The starting design is an 84-residue minibinder that rests two helices and nearby loops against cytochrome c from Pseudomonadota.

Target sequence: MGWSSLRVATALLAGLAAPAVAPSAALAGELSPAANYLLRCAGCHGVEGRGATESGIPPFPGLVDPFYRDEQGRTYLLHVPGVVSSSLSAKEIADVLNYIAARWAKAPAGIARFDATEVERRMAEPVADVVTFRRGLVEKYRAAGVDVAPYPWP

Starting binder: QKTLTKEEREELEKIFEKSFKKFRKLLKEKGYDLSENEYEVFEEYFGSNELKMLRFLMIVYGVEPKGSTPESAIEFFFNVVLKQ

Structure prediction before any mutation:
């Protein structure tokens, strides 16, 4: 029974954090939503949000509204790969999503804003297959006569 | 081989610096109002390695963004940027 030797040792939780995590605290903490969009999203969606439909990257202009107005749509937005793999905080994610709606929705005034609490809640909701989930939403919105970006990939 | 030579990399860096000024004008025209600190962050980020510089030039040249590979970015550089 060795009482004298138990000091400390527990502090060795030196993270085995995945090296794929972007080291961008300075970027994340000081950038406007527009700058975060350009840095994190525009590489795929473009400066004007036009995407690349033939590459499976949907356009935003005039086509985002149904995702923002629908409970399942808002959950989907928090499971897209660019969003879930970003180094942004929940507040920064909310601010970027709100920026996208403000800039490219047909009717942004009718869209409820995201906040950090909603972002955290929806990211925690399980979505097993985001591609299938989006496909179902697109079918639902089209059946309701709502404009939505085409989904060219299976 | 689809990697850049030292001379090609040096030319890429010169083109990147020159094109970053066009990037500021492009963003203003598209309704982006970024601070000087934000432009410094962008220049550091895009200038940090060869692939990021190439992706930046695709944006400035108006190429529709795609999930680009290193190979497609290098092909863009040879076929579009260097032929200019």
């Amino acid at each position: 029974m060795g009482w004298s030797s138990l000091r400390v040792a527990t502090a060795l939780l030196a993270g085995l954090a995945a090296p794929a995590v972007a080291p961008s605290a300075a970027l994340a903490g000081e950038l406007s939503p527009a700058a975060n969009y350009l840095l994190r999203c525009a590489g795929c969606h473009g400066v004007e949000g036009r995407g690349a439909t033939e590459s499976g990257i949907p356009p935003f202009p005039g086509l985002v509204d149904p995702f923002y107005r629908d409970e399942q749509g808002r959950t989907y937005l928090l499971h897209v790969p660019g969003v879930v793999s970003s180094s942004l905080s929940a507040k920064e994610i909310a601010d970027v999503l709100n920026y996208i709606a403000a800039r490219w929705a047909k009717a942004p005034a009718g869209i409820a804003r995201f906040d950090a609490t909603e972002v955290e809640r929806r990211m925690a909701e399980p979505v097993a297959d985001v591609v299938t989930f989006r496909r179902g939403l697109v079918e639902k919105y089209r059946a309701a006569g709502v404009d939505v970006a085409p989904y060219p990939w299976p | 081989q689809k990697t850049l030579t030292k001379e090609e990399r040096e030319e890429l860096e010169k083109i990147f610096e020159k094109s970053f000024k066009k990037f500021r004008k492009l963003l203003k025209e598209k309704g982006y109002d970024l601070s000087e600190n934000e432009y410094e962050v962008f220049e550091e980020y895009f200038g940090s390695n060869e692939l990021k510089m190439l992706r930046f030039l695709m944006i400035v040249y108006g190429v529709e963004p795609k999930g680009s590979t290193p190979e497609s970015a290098i092909e863009f550089f040879f076929n579009v940027v260097l032929k200019q």

The binder's Leu27, Leu34, Val41, Phe42 and Tyr45 cover a nonpolar patch formed by the target's Leu31, Ala35, Leu38, Leu39 and Val47. Binder Lys30, Tyr32 and Glu38 add polar contacts. All structures and outcomes here come from computation, not from an assay. Each step makes one or two swaps in the current lead, the best binder so far, and is judged against it.

Q: What is the predicted outcome of swapping lysine 30 to aspartate? This first-helix lysine touches target Val47, forms a salt bridge with Glu48 and hydrogen-bonds through its backbone to Arg103.

A: A large reduction in binding, with no reliable pose. Aspartate probably brings an unwelcome negative charge near target Glu48.

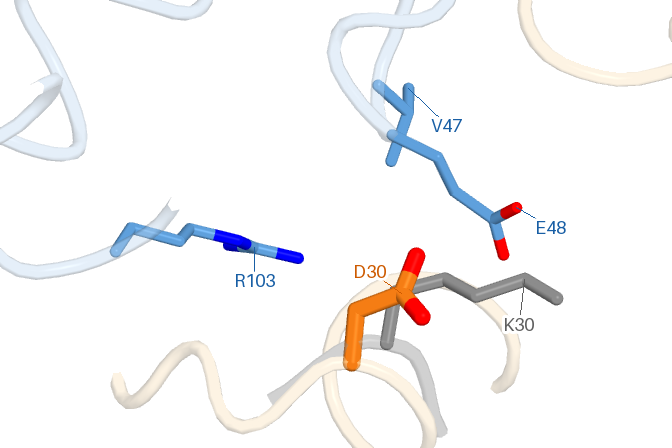
Lysine 30 (gray) to aspartate (orange), overlaid on the earlier pose, with target Val47, Glu48 and Arg103 in blue. Throughout, dashed lines are the polar contacts of just the one model drawn; the text counts only contacts that most of the models share.

Q: How does predicted affinity respond to phenylalanine 42 to lysine plus tyrosine 45 to phenylalanine? Both second-helix residues touch target Leu39, and Phe42 also meets Ala35 and Leu38.

A: It falls sharply, and the binder's placement becomes uncertain. Burying lysine's charge in a nonpolar patch is a plausible cause, though neither swap is tested alone.

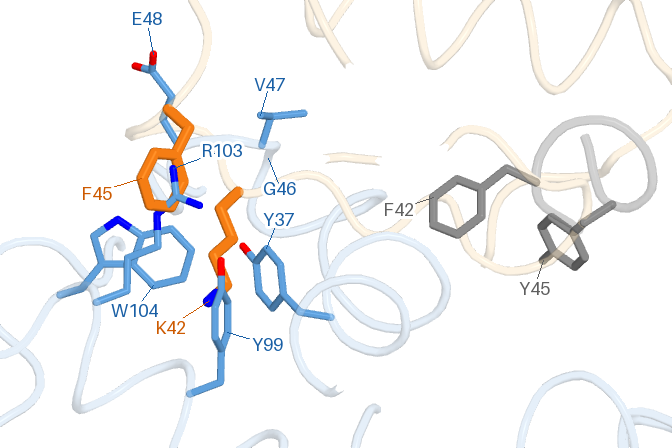
Phenylalanine 42 to lysine and tyrosine 45 to phenylalanine on the earlier pose, with target Tyr37, Val47 and Arg103.

Q: Would tyrosine 32 to tryptophan plus glutamate 38 to asparagine mature affinity? Loop residue Tyr32 nestles among target Ala34, Tyr37, Leu38 and Tyr99, hydrogen-bonding to Arg103 and the Val47 backbone. Second-helix Glu38 touches target Ala35 and hydrogen-bonds to Ser32.

A: No, predicted affinity erodes badly, and no dependable pose emerges. The larger ring may not fit, or asparagine may fall short of target Ser32.

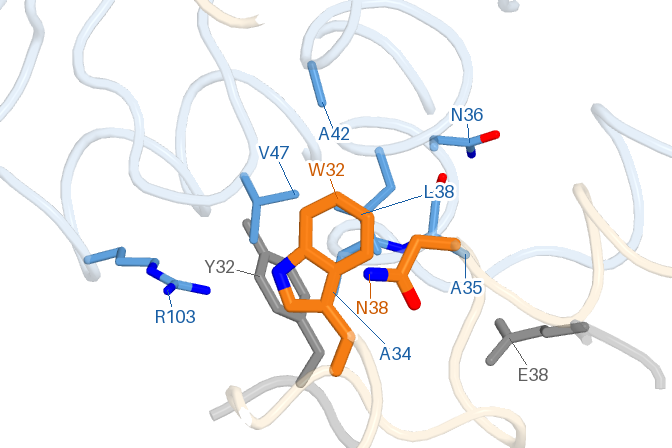
Tyrosine 32 to tryptophan and glutamate 38 to asparagine on the earlier pose, with target Ala35, Leu38 and Val47.

Q: Does tyrosine 32 to isoleucine, removing that same ring and its hydrogen bonds, make a weaker binder?

A: Not weaker, just about equivalent in the prediction. Isoleucine touches only target Arg103, but new contacts may compensate: binder Ile59 meets target Ala42, and the binder's Pro65 backbone bonds to target Ser55.

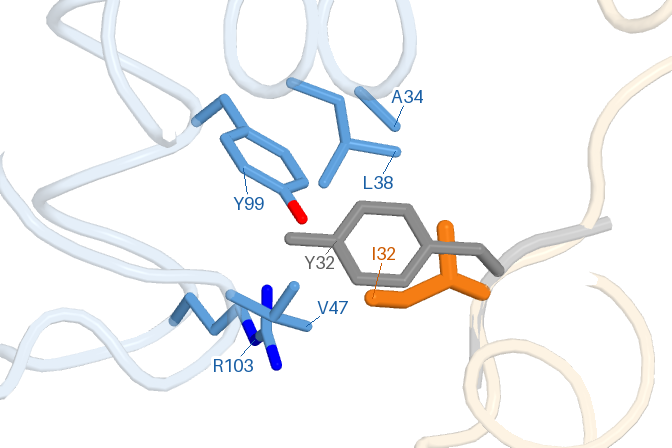
Tyrosine 32 to isoleucine on the new pose, with target Leu38, Val47 and Arg103.

Q: Would lysine 30 to alanine, trimming the side chain paired with target Glu48, make the binder better?

A: Probably not; predicted binding looks unchanged. The backbone bond to target Arg103 survives, and a shifted pose brings binder Glu64 to target Ala52 and Ser55. The salt bridge appears dispensable.

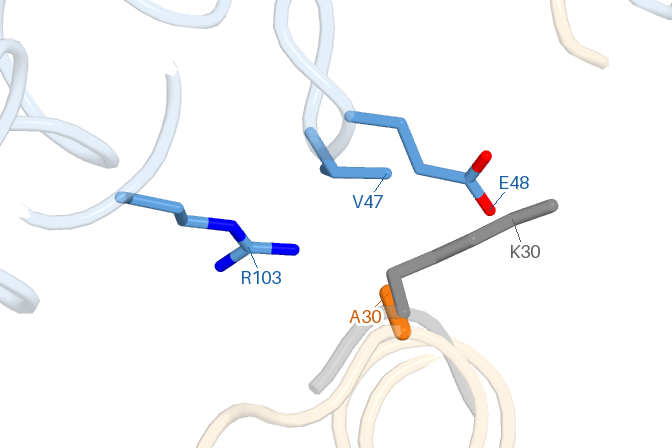
Lysine 30 to alanine on the new pose, with target Val47, Glu48 and Arg103.

Q: Is lysine 30 to methionine, again beside target Val47 and Glu48, a favourable change?

A: No, it is predicted to be unfavourable, and the pose is uncertain. Since alanine is tolerated, the missing charge alone does not explain this.

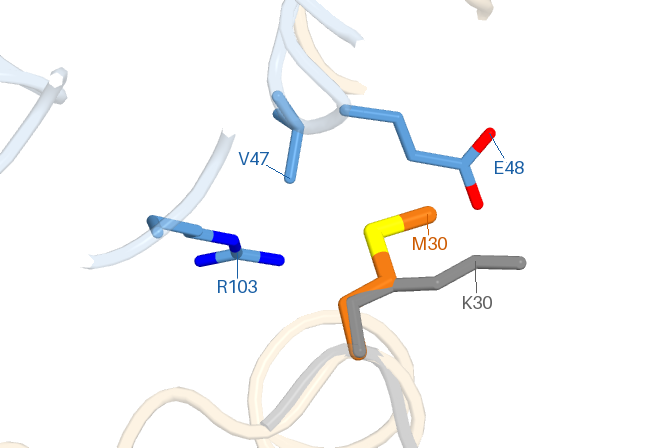
Lysine 30 to methionine, with target Val47, Glu48 and Arg103.

Q: What comes of glutamate 38 to threonine? The glutamate hydrogen-bonds to both the backbone and side chain of target Ser32.

A: A large reduction in predicted binding, without a trustworthy pose. Threonine is probably too short to reproduce those bonds, and it suits helices less well.

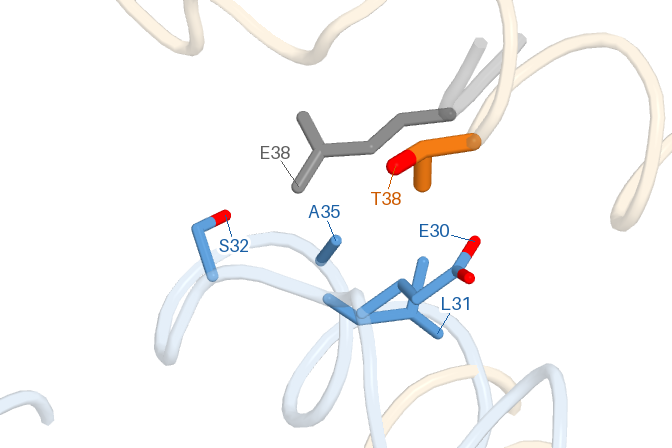
Glutamate 38 to threonine on the earlier pose, with target Leu31, Ser32 and Ala35.

Q: How does affinity change with leucine 34 to isoleucine plus asparagine 37 to phenylalanine? Loop residue Leu34 rests on target Ala35 and Leu38, while second-helix Asn37 has no lasting partner.

A: Predicted affinity drops steeply, and the binder cannot be placed reliably. Altered branching or the added ring could disturb the fit, but their effects cannot be separated.

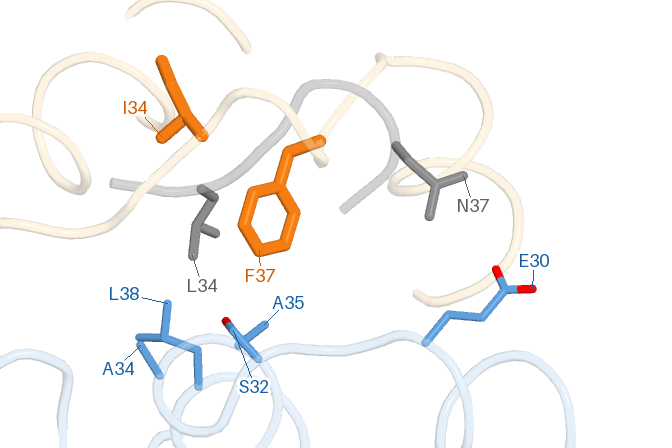
Leucine 34 to isoleucine and asparagine 37 to phenylalanine on the earlier pose, with target Ser32, Ala35 and Leu38.

Q: Would glutamate 64 to serine count as affinity-maturing? This loop glutamate only grazes target Gly51.

A: Yes, predicted affinity improves, and this becomes the current lead. The pose shifts, with serine brushing target Gly43, Cys44, Ala52 and Ile57. Such light contacts explain little, though shedding a charge near target Glu54 may help.

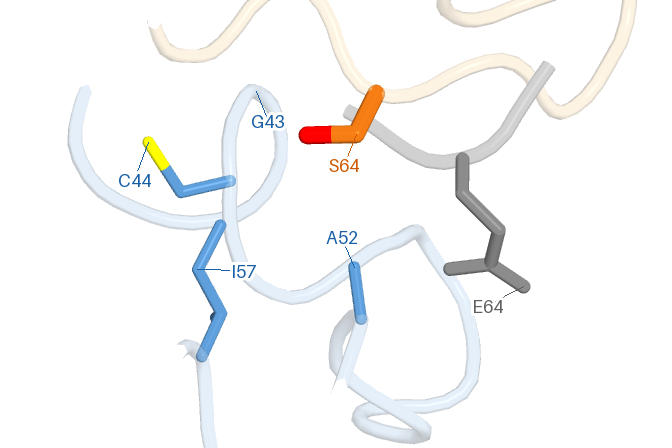
Glutamate 64 to serine on the new pose, with target Gly43, Cys44, Ala52 and Ile57.

Q: Does phenylalanine 42 to leucine plus tyrosine 45 to glutamate weaken the binder? Both rings lie against the target helix carrying Leu39.

A: It is predicted to be stronger, in fact, and both swaps join the current lead. Leu42 still covers target Ala35, Leu38 and Leu39, and Glu45 still touches Leu39. Binder Phe23 gains target Val47, while binder Phe46 loses Leu39. Smaller side chains may seat the helix better, but the credit belongs to the pair.

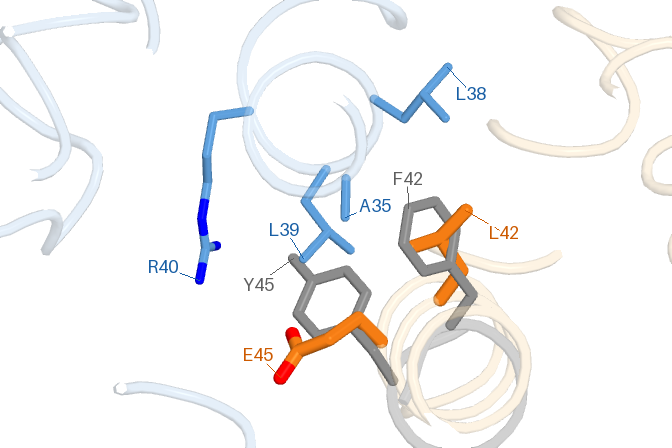
Phenylalanine 42 to leucine and tyrosine 45 to glutamate, with target Ala35, Leu38, Leu39 and Arg40.

Q: Would phenylalanine 23 to leucine plus tyrosine 32 to phenylalanine improve the binder? First-helix Phe23 leans on target Val47, whose backbone hydrogen-bonds with binder Tyr32.

A: Probably not; modelled binding looks far worse. Phe32 keeps much of the packing but lacks the hydrogen bond, and Leu23 makes no steady contact. The combined losses at target Val47 may be responsible.

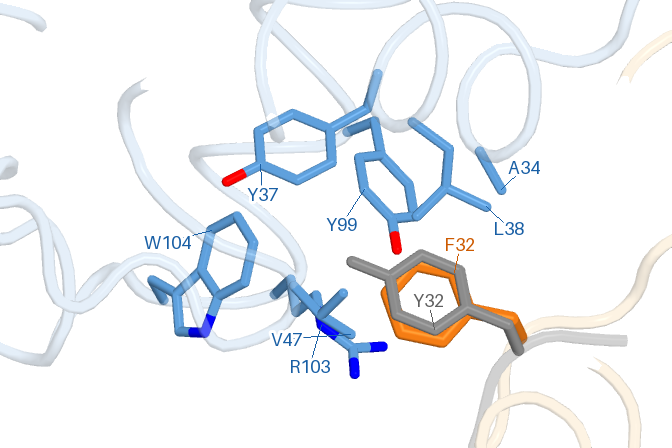
Tyrosine 32 to phenylalanine, with target Ala34, Leu38, Val47 and Arg103.

Q: Is asparagine 37 to glutamate favourable? In the current lead, the asparagine touches the target's Leu27.

A: The prediction is neutral. Glutamate finds no stable partner, suggesting that the lost contact matters little.

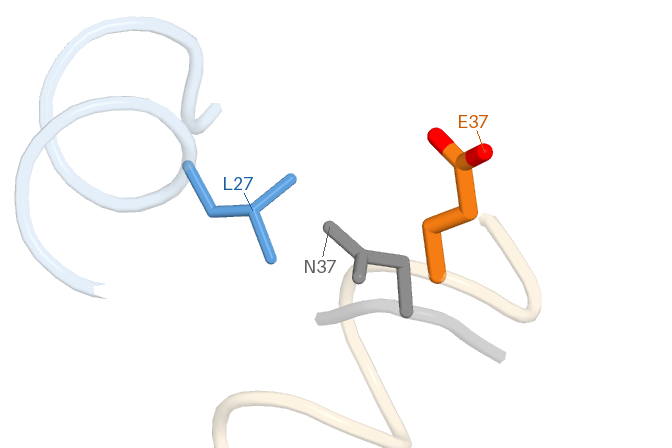
Asparagine 37 to glutamate, with target Leu27.

Q: What is the outcome of lysine 30 to asparagine, where the lysine still pairs with target Glu48?

A: No meaningful shift in predicted binding. Asparagine gives up the salt bridge but touches target Val47 and Glu48 and keeps the backbone bond to Arg103, which apparently suffices.

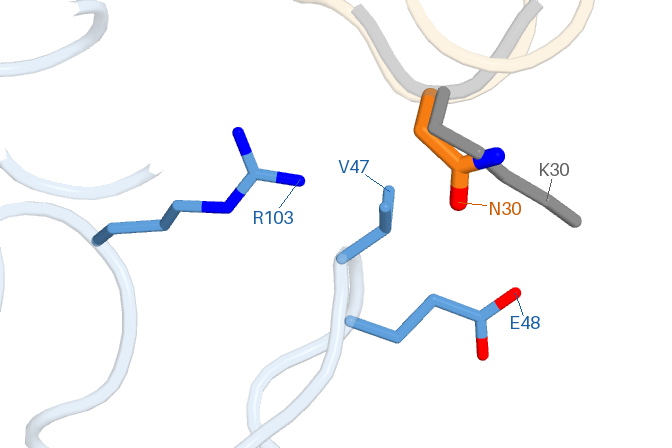
Lysine 30 to asparagine, with target Val47, Glu48 and Arg103.

Q: How does affinity respond to glutamate 38 to leucine, at the position that bonds to target Ser32 and touches Ala35?

A: Predicted affinity plunges, leaving no credible pose. Leucine's side chain cannot hydrogen-bond, which again points to target Ser32 as an anchor.

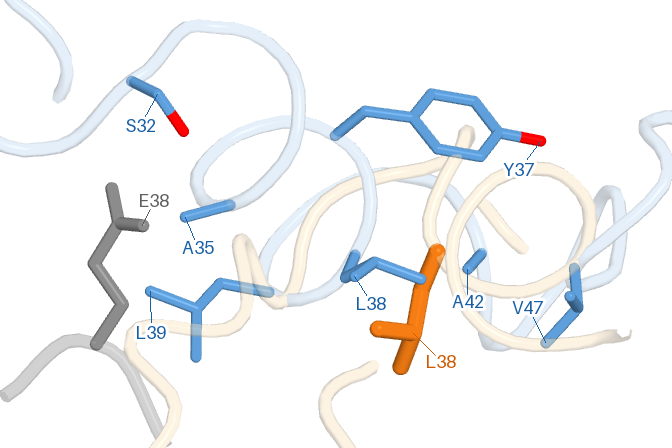
Glutamate 38 to leucine on the earlier pose, with target Ser32, Ala35 and Leu39.

Q: Would lysine 66 to valine mature affinity? This loop lysine lies against target Cys44 and Ile57.

A: Yes, computed affinity rises, and the swap enters the current lead. Valine keeps both contacts and adds target Ser55, although binder Asn37 and Ile59 lose touch with target Leu27 and Gly43, respectively. A compact, uncharged side chain probably suits this largely nonpolar spot.

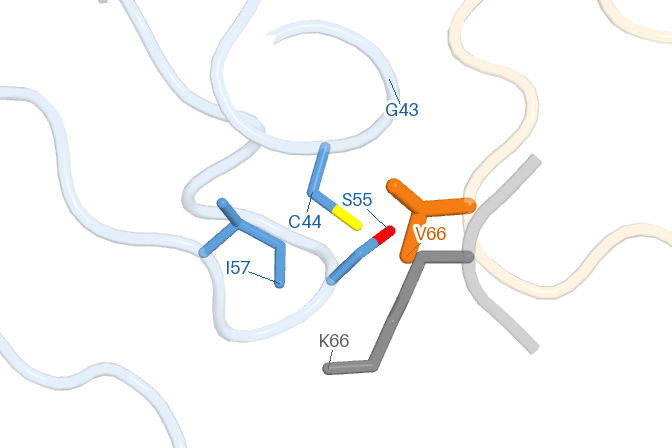
Lysine 66 to valine, with target Cys44, Ser55 and Ile57.

Q: Does tyrosine 32 to glutamate plus glutamate 44 to alanine weaken binding? Tyr32 sits among target Ala34, Tyr37, Leu38, Val47 and Arg103, while second-helix Glu44 has no regular contact.

A: Yes, the binder is predicted to be much weaker. Glu32 hydrogen-bonds to target Tyr99 and forms a salt bridge with Arg103, but the pose shifts and binder Leu27 and Lys30 leave target Val47. The new polar bonds seem unable to repay the lost packing, though neither swap is isolated.

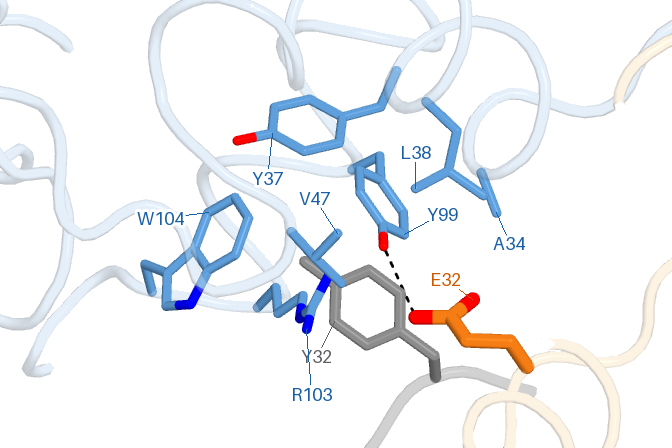
Tyrosine 32 to glutamate, with target Leu38, Val47, Tyr99 and Arg103.

The best design overall combines phenylalanine 42 to leucine, tyrosine 45 to glutamate, glutamate 64 to serine and lysine 66 to valine. Its predicted binding is far better than the starting design's, and its interface is modelled with confidence.

Final binder: QKTLTKEEREELEKIFEKSFKKFRKLLKEKGYDLSENEYEVLEEEFGSNELKMLRFLMIVYGVSPVGSTPESAIEFFFNVVLKQ

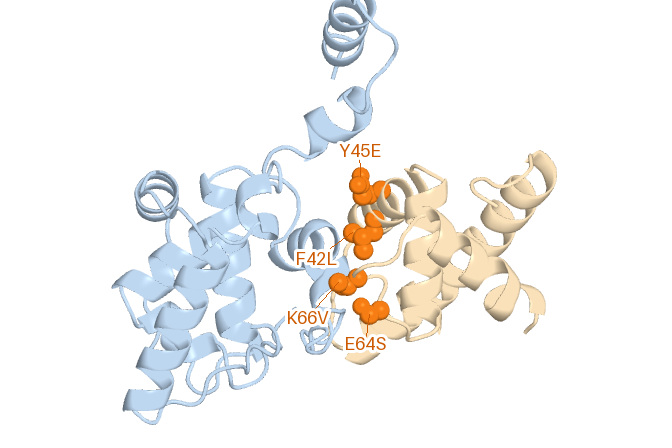
The final complex, with the target pale blue, the binder pale orange and the changed side chains as orange spheres.

The predictions favour a binder that covers the target's Leu31, Ala35, Leu38, Leu39 and Val47 with nonpolar side chains, here Phe23, Leu27, Leu34, Val41 and Leu42. Binder Leu42 and Glu45 together outperform the original aromatic pair. The clearest polar requirement is binder Glu38, reaching target Ser32. Tyrosine is the safest choice at binder position 32, although isoleucine holds level in the starting design. In the binder's later loop, small uncharged residues are favoured: serine at 64 and valine at 66.

Binder position 30 accepts lysine, alanine or asparagine, but the predictions argue against aspartate or methionine there, and against threonine or leucine at 38. Lysine at 42, isoleucine at 34, leucine at 23, and tryptophan, phenylalanine or glutamate at 32 also call for caution, though each fares poorly as part of a pair and is never tested alone.